Interviewer: The target is Protein C10 from an unclassified Amoebophrya, possibly just one domain of it: MPPQLTPEQAKTALDEIWNRFQQPGNKKKLTDLVDECNNAENPMMAKMQKFPAAVTEIVGDLMAALGFQETELMMGVFQIQMHAAKDPDMQHKVGFLMQAFTGNMPSEKSCDAGCCEAEVCD

The starting binder is a nanobody, numbered sequentially along its chain: QVQLQESGGGLVQAGGSLRLSCAASGNDQPLPTNGWYRQAPGKEREFVAAISPFRYKDYADSVKGRFTISRDNAKNTVYLQMNSLKPEDTAVYYCASIALWYWGQGTQVTVSS

Modelled complex:
Amino acid sequence: MPPQLTPEQAKTALDEIWNRFQQPGNKKKLTDLVDECNNAENPMMAKMQKFPAAVTEIVGDLMAALGFQETELMMGVFQIQMHAAKDPDMQHKVGFLMQAFTGNMPSEKSCDAGCCEAEVCD
Amino acid sequence: QVQLQESGGGLVQAGGSLRLSCAASGNDQPLPTNGWYRQAPGKEREFVAAISPFRYKDYADSVKGRFTISRDNAKNTVYLQMNSLKPEDTAVYYCASIALWYWGQGTQVTVSS
């Protein structure tokens, strides 16, 4: 049974997830995986099969400490999104999470989430 | 890119009901968390309701018990059932993808006294 995050837990978790995904090694891993999946015969299927494991590797211990089992990762993401619905300070970071978990991370040619300058996302 | 299209707005008397629909197209994307927001003339946009794929739901206090958000995943459509409408519910209602912050064009709801 997944936990229910408080607003403070959701905001703190989002900030830590954001910080981990900004680290160059993690960012490169995810962008390389996006490119690999986009070259597959069915890019969406490839992303759905490969991205959960990659993201779990980066933030799985954080989500487990919050009480989410590995199969519940997306439930935690959606709870954070629900809290962001009322909190503008969370909203840009939530966009990043959705892209990361769905494999829609910006590549070098896309900046839809406000990441156009030097490929750095705030 | 997801496209959001609202429908179901209109003019209704106080105490009446409307059902808003938000259909999403461009569905190469996983279904996002969706929300309804509203903006009356001269006021800031305010949160109304949100729903996630795992049926997490939330409502603004001003609409609890009167409005119900729901989702039909097969149609990739989100609904807002609005009952017991009041003149203060008059606004343009916007559907949003909360995770990606795409917005629909809005649908006008006008509640006469």
């Amino acid at each position: 049974m997944p936990p229910q995050l408080t607003p403070e837990q959701a905001k703190t978790a989002l900030d830590e997830i954001w910080n981990r995904f900004q680290q160059p090694g993690n960012k490169k891993k995810l962008t390389d995986l996006v490119d690999e999946c986009n070259n597959a015969e069915n890019p969406m299927m490839a992303k759905m099969q490969k991205f959960p494991a990659a993201v779990t590797e980066i933030v799985g211990d954080l989500m487990a400490a919050l009480g989410f089992q590995e199969t519940e990762l997306m439930m935690g993401v959606f709870q954070i999104q629900m809290h962001a619905a009322k909190d503008p300070d969370m909203q840009h970071k939530v966009g990043f999470l959705m892209q990361a978990f769905t494999g829609n991370m910006p590549s070098e040619k896309s900046c839809d989430a406000g990441c156009c300058e030097a490929e750095v996302c705030d | 890119q997801v496209q959001l299209q609202e429908s179901g707005g209109g003019l209704v008397q106080a105490g009446g009901s409307l059902r808003l629909s938000c259909a999403a197209s461009g569905n190469d994307q996983p279904l996002p968390t969706n929300g309804w927001y509203r903006q009356a003339p001269g006021k800031e946009r305010e949160f109304v309701a949100a729903i996630s794929p795992f049926r997490y739901k939330d409502y603004a206090d001003s609409v609890k018990g009167r409005f119900t958000i729901s989702r039909d995943n097969a149609k990739n459509t989100v609904y807002l059932q609005m009952n017991s409408l009041k003149p203060e519910d008059t606004a343009v209602y916007y559907c949003a993808s909360i995770a990606l912050w795409y917005w629909g064009q809005g649908t006008q709801v006008t509640v006469s006294s």

Where does it sit?

Designer: On a largely helical surface. Its CDR2 loop covers target Phe78, Gln79 and Met82, CDR1 reaches Gln81, the framework meets Ala85 and Lys86, and CDR3 extends to Gln91 and Met98. All structures and binding changes here are computed predictions, with nothing measured at the bench.

Interviewer: What does P30M/W101M do?

Designer: It is predicted to be helpful and becomes the incumbent, the best design so far. In CDR3, Trp101 touches target Gln91 and hydrogen-bonds to its backbone. Methionine gives up that bond but lies along Gln91, His92 and Gly95, perhaps because a flexible chain follows the helix better. Binder Pro32 and Tyr56 also gain contact with target Phe78. Position 30, in CDR1, makes no lasting contact either way, though an indirect contribution is possible.

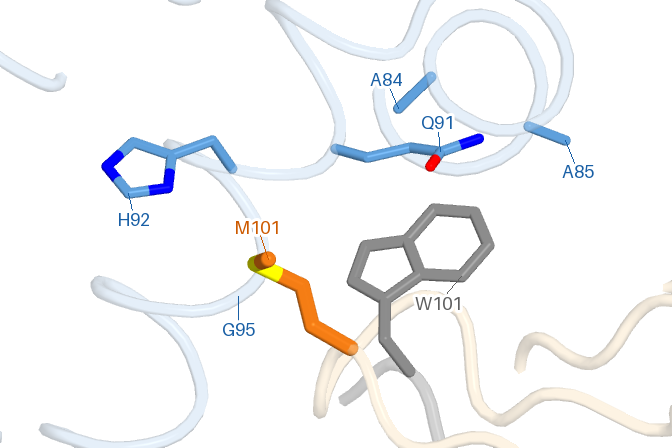
W101M beside target Gln91, His92 and Gly95, with the old side chain gray, the new one orange and the target's residues blue. Here and below, any dashes link polar atoms that lie close in one sampled model; the text follows the consensus of the predictions, so the two can differ.

Interviewer: And Y59F/L100P on that incumbent?

Designer: That is predicted to be very harmful, leaving no reliable placement on the target. In the incumbent, CDR2's Tyr59 only grazes target Lys86, while CDR3's Leu100 rests against target Gln99 and makes a backbone hydrogen bond to it. The mutations remove a hydroxyl and constrain the backbone, but their effects cannot be separated.

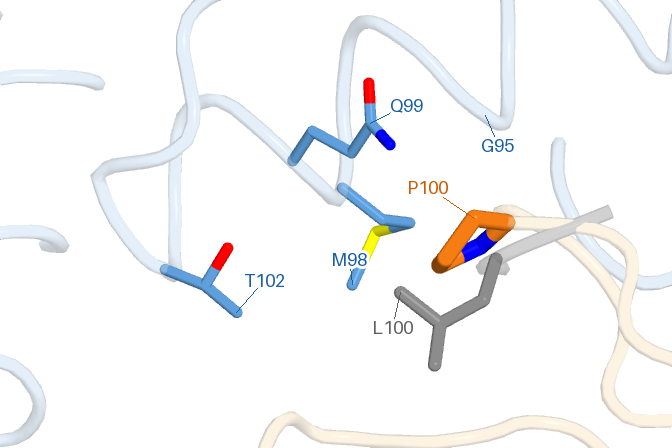
L100P with target Gly95, Met98 and Gln99.

Interviewer: How about Y56R/L100F?

Designer: It is predicted to be strongly harmful, with no dependable binding geometry. CDR2's Tyr56 lies against target Phe78, Gln79 and Met82 and hydrogen-bonds to Gln79. Arginine may suit that partly greasy patch poorly, though the bulkier binder Phe100 could also interfere.

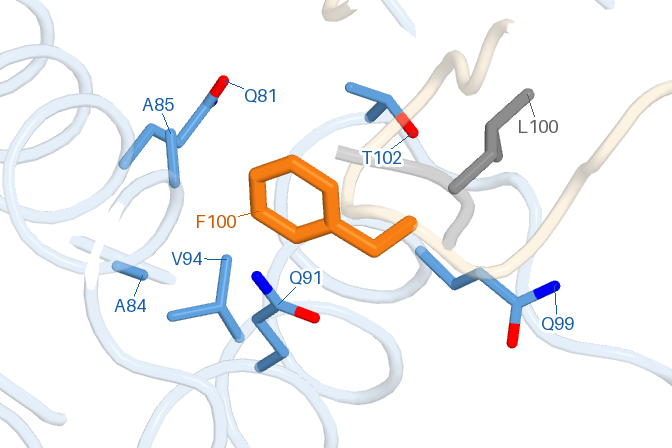
L100F with target residues including Val94 and Gln99.

Interviewer: What happens with I98Q/L100I?

Designer: This CDR3 pair is predicted to be very harmful, and the complex becomes uncertain. Binder Ile98 covers target Ala84 and Ala85, whose methyl groups offer a polar amide little. Isoleucine at 100 also branches closer to the backbone than leucine, so either change could matter.

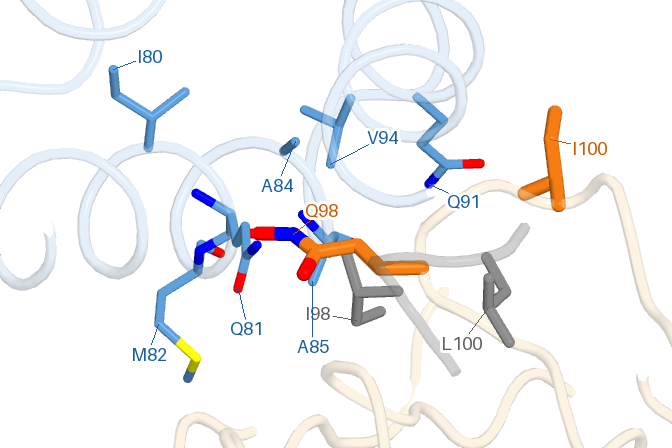
I98Q and L100I with target residues including Ala84, Ala85 and Val94.

Interviewer: What about I51P/D58E, in CDR2?

Designer: It is predicted to be severely harmful; no convincing complex emerges. Binder Ile51 only brushes target Met82, but proline could distort its strand. Binder Asp58 forms a salt bridge with target Lys86, which the longer glutamate might misalign.

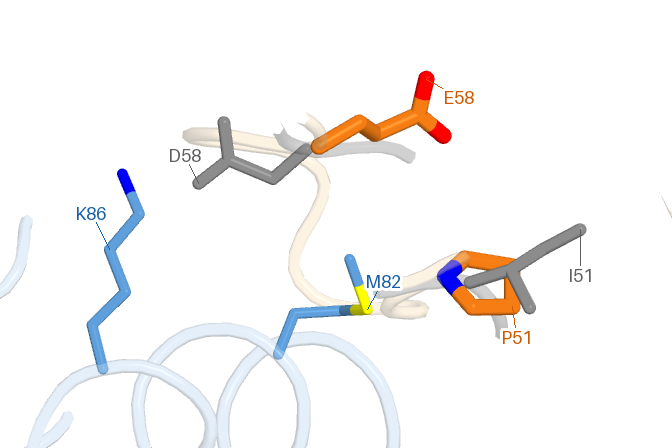
I51P and D58E, overlaid on the earlier design's pose, near target Met82 and Lys86.

Interviewer: How does F54V/L100I fare?

Designer: It is predicted to be harmful, though the binder still docks. CDR2's Phe54 touches target Met75 and Phe78, whereas valine keeps only Phe78. Binder Ile100 holds no steady contact, losing leucine's link to target Gln99. Binder Ser52 gains target Phe78, but Pro32 loses it, and Met101 leaves target Gly95. Thinner contact at both loops may explain the decline.

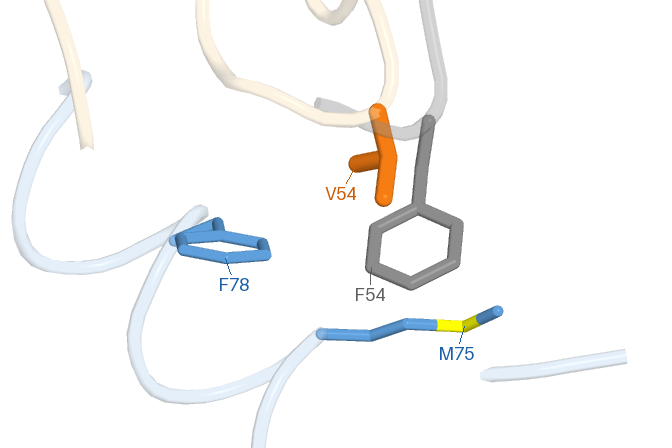
F54V with target Met75 and Phe78.

Interviewer: And T33R/Y56L?

Designer: That combination is predicted to be very harmful, without a trustworthy pose. CDR1's Thr33 sits against target Gln81 and hydrogen-bonds to it, in a space that may not accommodate arginine. Binder Leu56 stays hydrophobic but cannot reproduce tyrosine's bond to target Gln79.

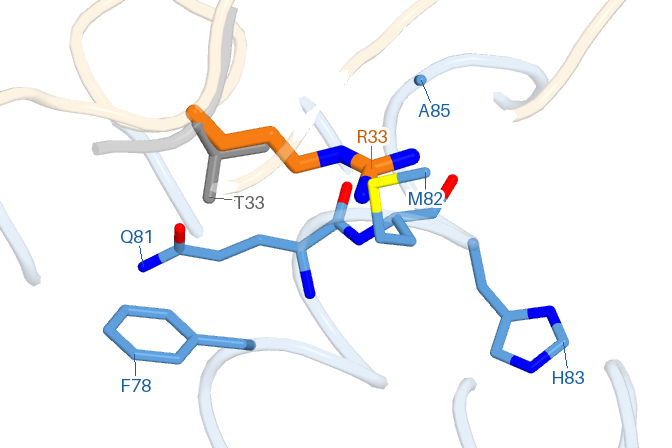
T33R, overlaid on the earlier design's pose, near target Phe78, Gln81 and Met82.

Interviewer: What does F54R/K57D give?

Designer: It is predicted to be strongly harmful, and the placement becomes unreliable. Arginine brings charge to where the binder's ring meets hydrophobic target Met75 and Phe78. Binder Lys57, also in CDR2, scarcely reaches target Met82, so its contacts say little about the charge reversal.

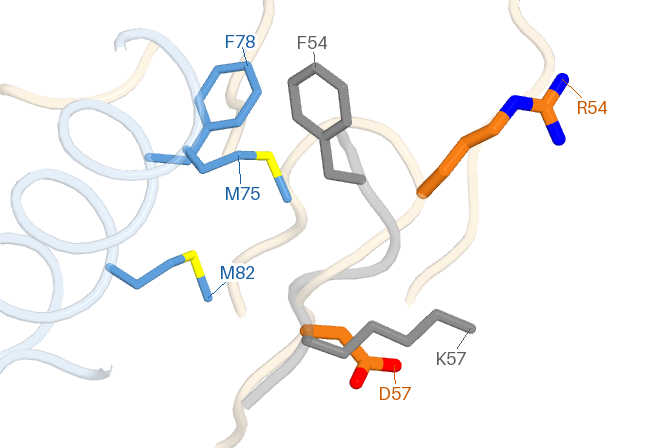
F54R and K57D with target Met75, Phe78 and Met82.

Interviewer: What about P53Q/A99T?

Designer: The pair is predicted to be very harmful, with no settled pose. CDR2's Pro53 rests on target Phe78, and CDR3's Ala99 on target Met98. Both replacements are larger and more polar, plausibly a poor match for those nonpolar partners.

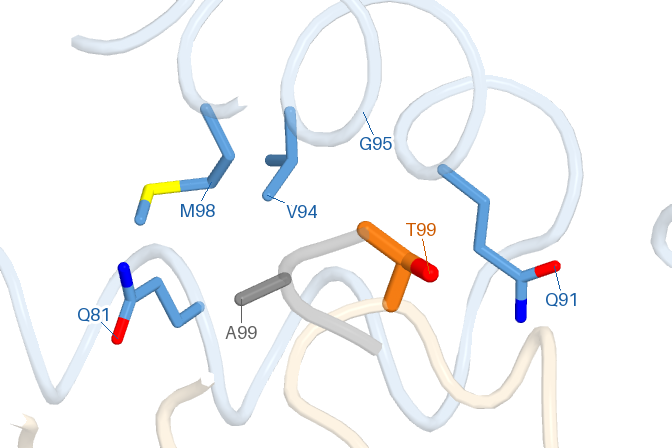
A99T with target Val94, Gly95 and Met98.

Interviewer: And S52E/Y56K?

Designer: It is predicted to be severely harmful, again lacking a credible complex. CDR2's small Ser52 sits against target Met82, which binder Tyr56 also covers. Putting charges there may be costly, since methionine cannot compensate them for lost water.

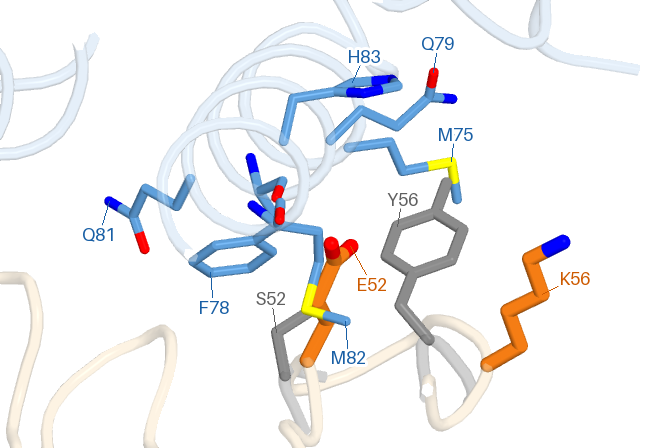
S52E and Y56K, overlaid on the earlier design's pose, near target Phe78, Gln79 and Met82.

Interviewer: How does P53V/Y56Q compare?

Designer: It is predicted to be harmful, although a pose survives. Binder Val53 keeps proline's contact with target Phe78. Binder Gln56 merely skims target Met75, Phe78, Gln79 and Met82, without tyrosine's hydrogen bond, and Met101 loses target Gln91. The missing aromatic ring seems the likelier cause, though it is not isolated.

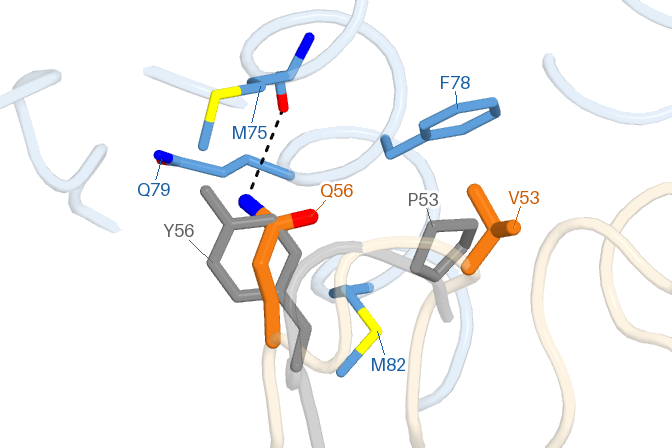
P53V and Y56Q with target Met75, Phe78, Gln79 and Met82.

Interviewer: What happens with D58E/I98E?

Designer: This is predicted to be very harmful, leaving the docking unresolved. Binder Glu98 would bring charge to the target Ala84 and Ala85 patch that isoleucine covers. Binder Glu58 might disturb the salt bridge to target Lys86, but both designs containing it carry another disruptive candidate.

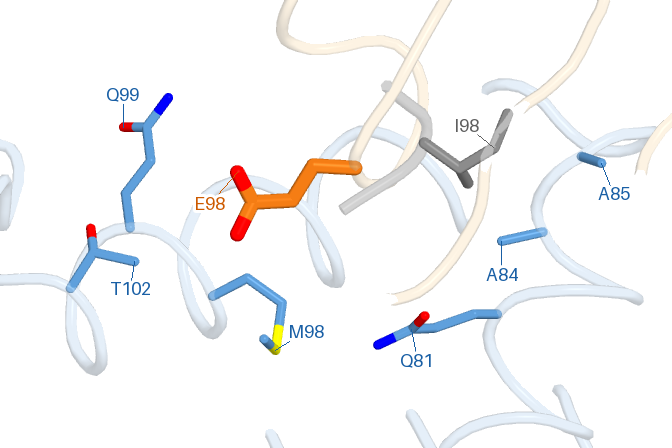
I98E, overlaid on the earlier design's pose, near target Gln81, Ala84 and Ala85.

Interviewer: And Y56K/M101F?

Designer: It is predicted to be strongly harmful, with no dependable arrangement. Lysine again removes the binder's ring from target Phe78, Gln79 and Met82. Phenylalanine is stiffer than binder Met101 along target Gln91, His92 and Gly95, but the starting tryptophan docks, so a ring alone is an incomplete explanation.

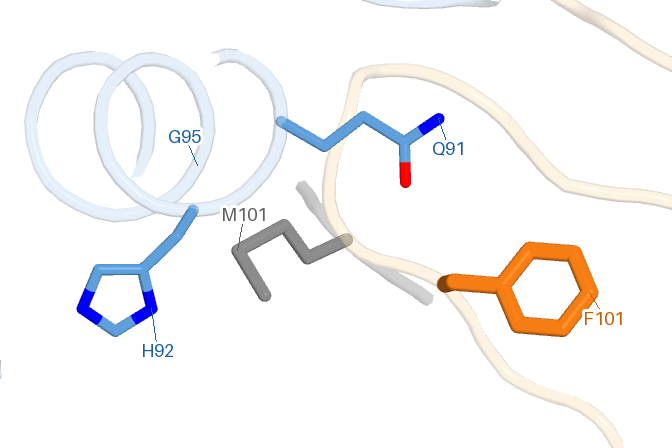
M101F, overlaid on the earlier design's pose, near target Gln91, His92 and Gly95.

Interviewer: What about T33S/L100I?

Designer: Conservative as it looks, it is predicted to be very harmful, with no reliable pose. Binder Ser33 keeps a hydroxyl but lacks threonine's methyl beside target Gln81. L100I still docks when paired with F54V, which suggests that methyl matters, although Ile100 may add to the damage near target Gln99.

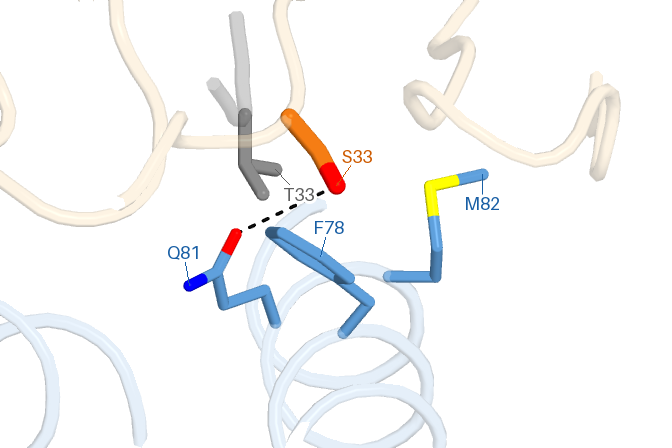
T33S with target Phe78, Gln81 and Met82.

Interviewer: How does Y59K/M101I do?

Designer: It is predicted to be severely harmful, and the binder finds no clear position. Binder Lys59 might repel nearby target Lys86, while the shorter, branched Ile101 may not follow target Gln91, His92 and Gly95 as methionine does.

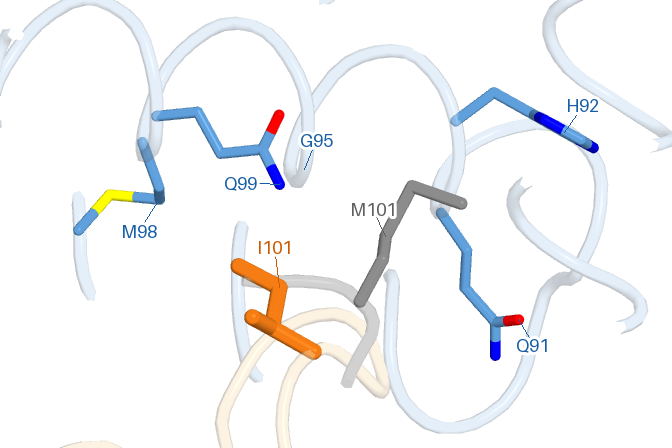
M101I with target Gln91, His92 and Gly95.

Interviewer: And F54P/L100P?

Designer: That is predicted to be very helpful, and it becomes the incumbent. Binder Pro54 only brushes target Met75, so phenylalanine's contacts prove dispensable here. Binder Pro100 trades leucine's target Gln99 interactions for contact with Gly95, which Met101 leaves, and Ala99 gains target Gln81 and Val94. The prolines may shape the loops so that CDR3 sits closer, with glycine's lack of a side chain making room. Yet L100P also appears in the unfavorable Y59F pairing, so its partner matters, and neither proline earns sole credit.

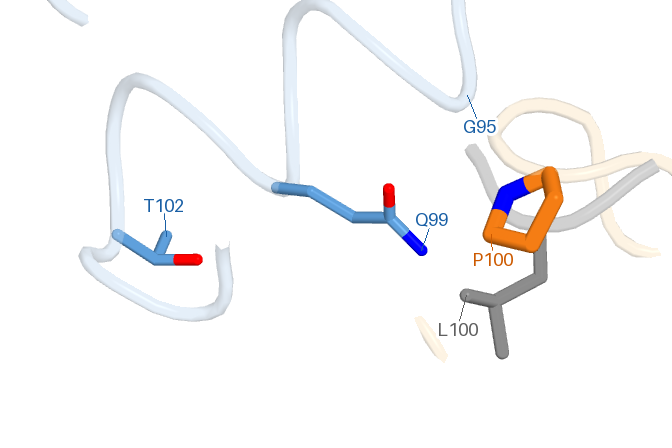
L100P with target Gly95, Gln99 and Thr102.

Interviewer: What does I51Y/P100V do to that incumbent?

Designer: It is predicted to be very harmful. Binder Tyr51, like isoleucine, hardly reaches target Met82, and Val100 only skims the target Gly95 that proline rests on. Binder Ala99 loses target Gln81 and Val94, and Tyr56 loses its hydrogen bond to target Gln79. This fits proline holding CDR3 in place, although the larger Tyr51 could also shift CDR2.

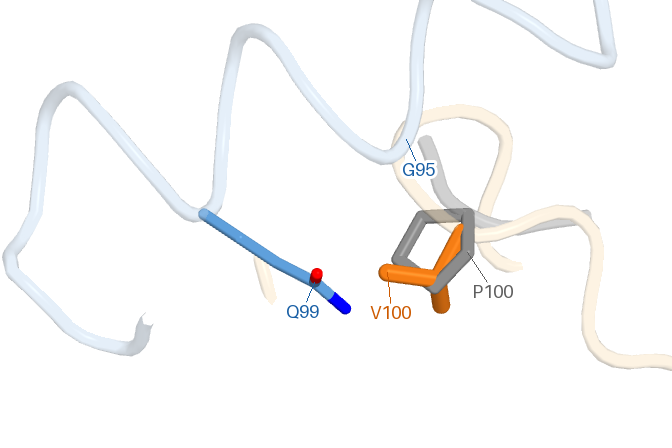
P100V with target Gly95 and Gln99.

Interviewer: Which design comes out best overall?

Designer: The one carrying P30M/F54P/L100P/W101M. It is predicted to bind far better than the start, with moderate confidence in its interface: QVQLQESGGGLVQAGGSLRLSCAASGNDQMLPTNGWYRQAPGKEREFVAAISPPRYKDYADSVKGRFTISRDNAKNTVYLQMNSLKPEDTAVYYCASIAPMYWGQGTQVTVSS

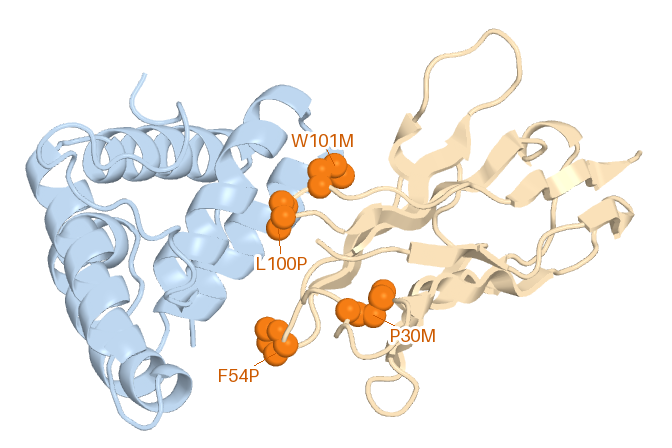
The whole final complex, with the target pale blue, the binder pale orange and side chains that differ from the start as orange spheres.

Interviewer: What does this target want from a binder?

Designer: The predictions favor close, mostly uncharged cover of target Phe78 and Met82, supplied by binder Pro32, Ala50, Ser52, Pro53 and the aromatic Tyr56. They retain hydrogen bonds from binder Tyr56 to target Gln79, Thr33 to target Gln81 and Tyr37 to the backbone of target Ala85. Binder Asp58 pairs with target Lys86, while hydrophobic Phe47 and Ile98 cover target Ala85.

In CDR3, they favor small Ala99 against target Gln81 and Val94, Pro100 against target Gly95, and flexible Met101 against target Gln91, with Pro54 accompanying them in CDR2.

They disfavor designs that replace binder Tyr56 or Thr33, put charge at 52, 54 or 98, or put isoleucine or valine at 100. Because every mutation comes paired, those preferences are firmer for the combinations than for any single position.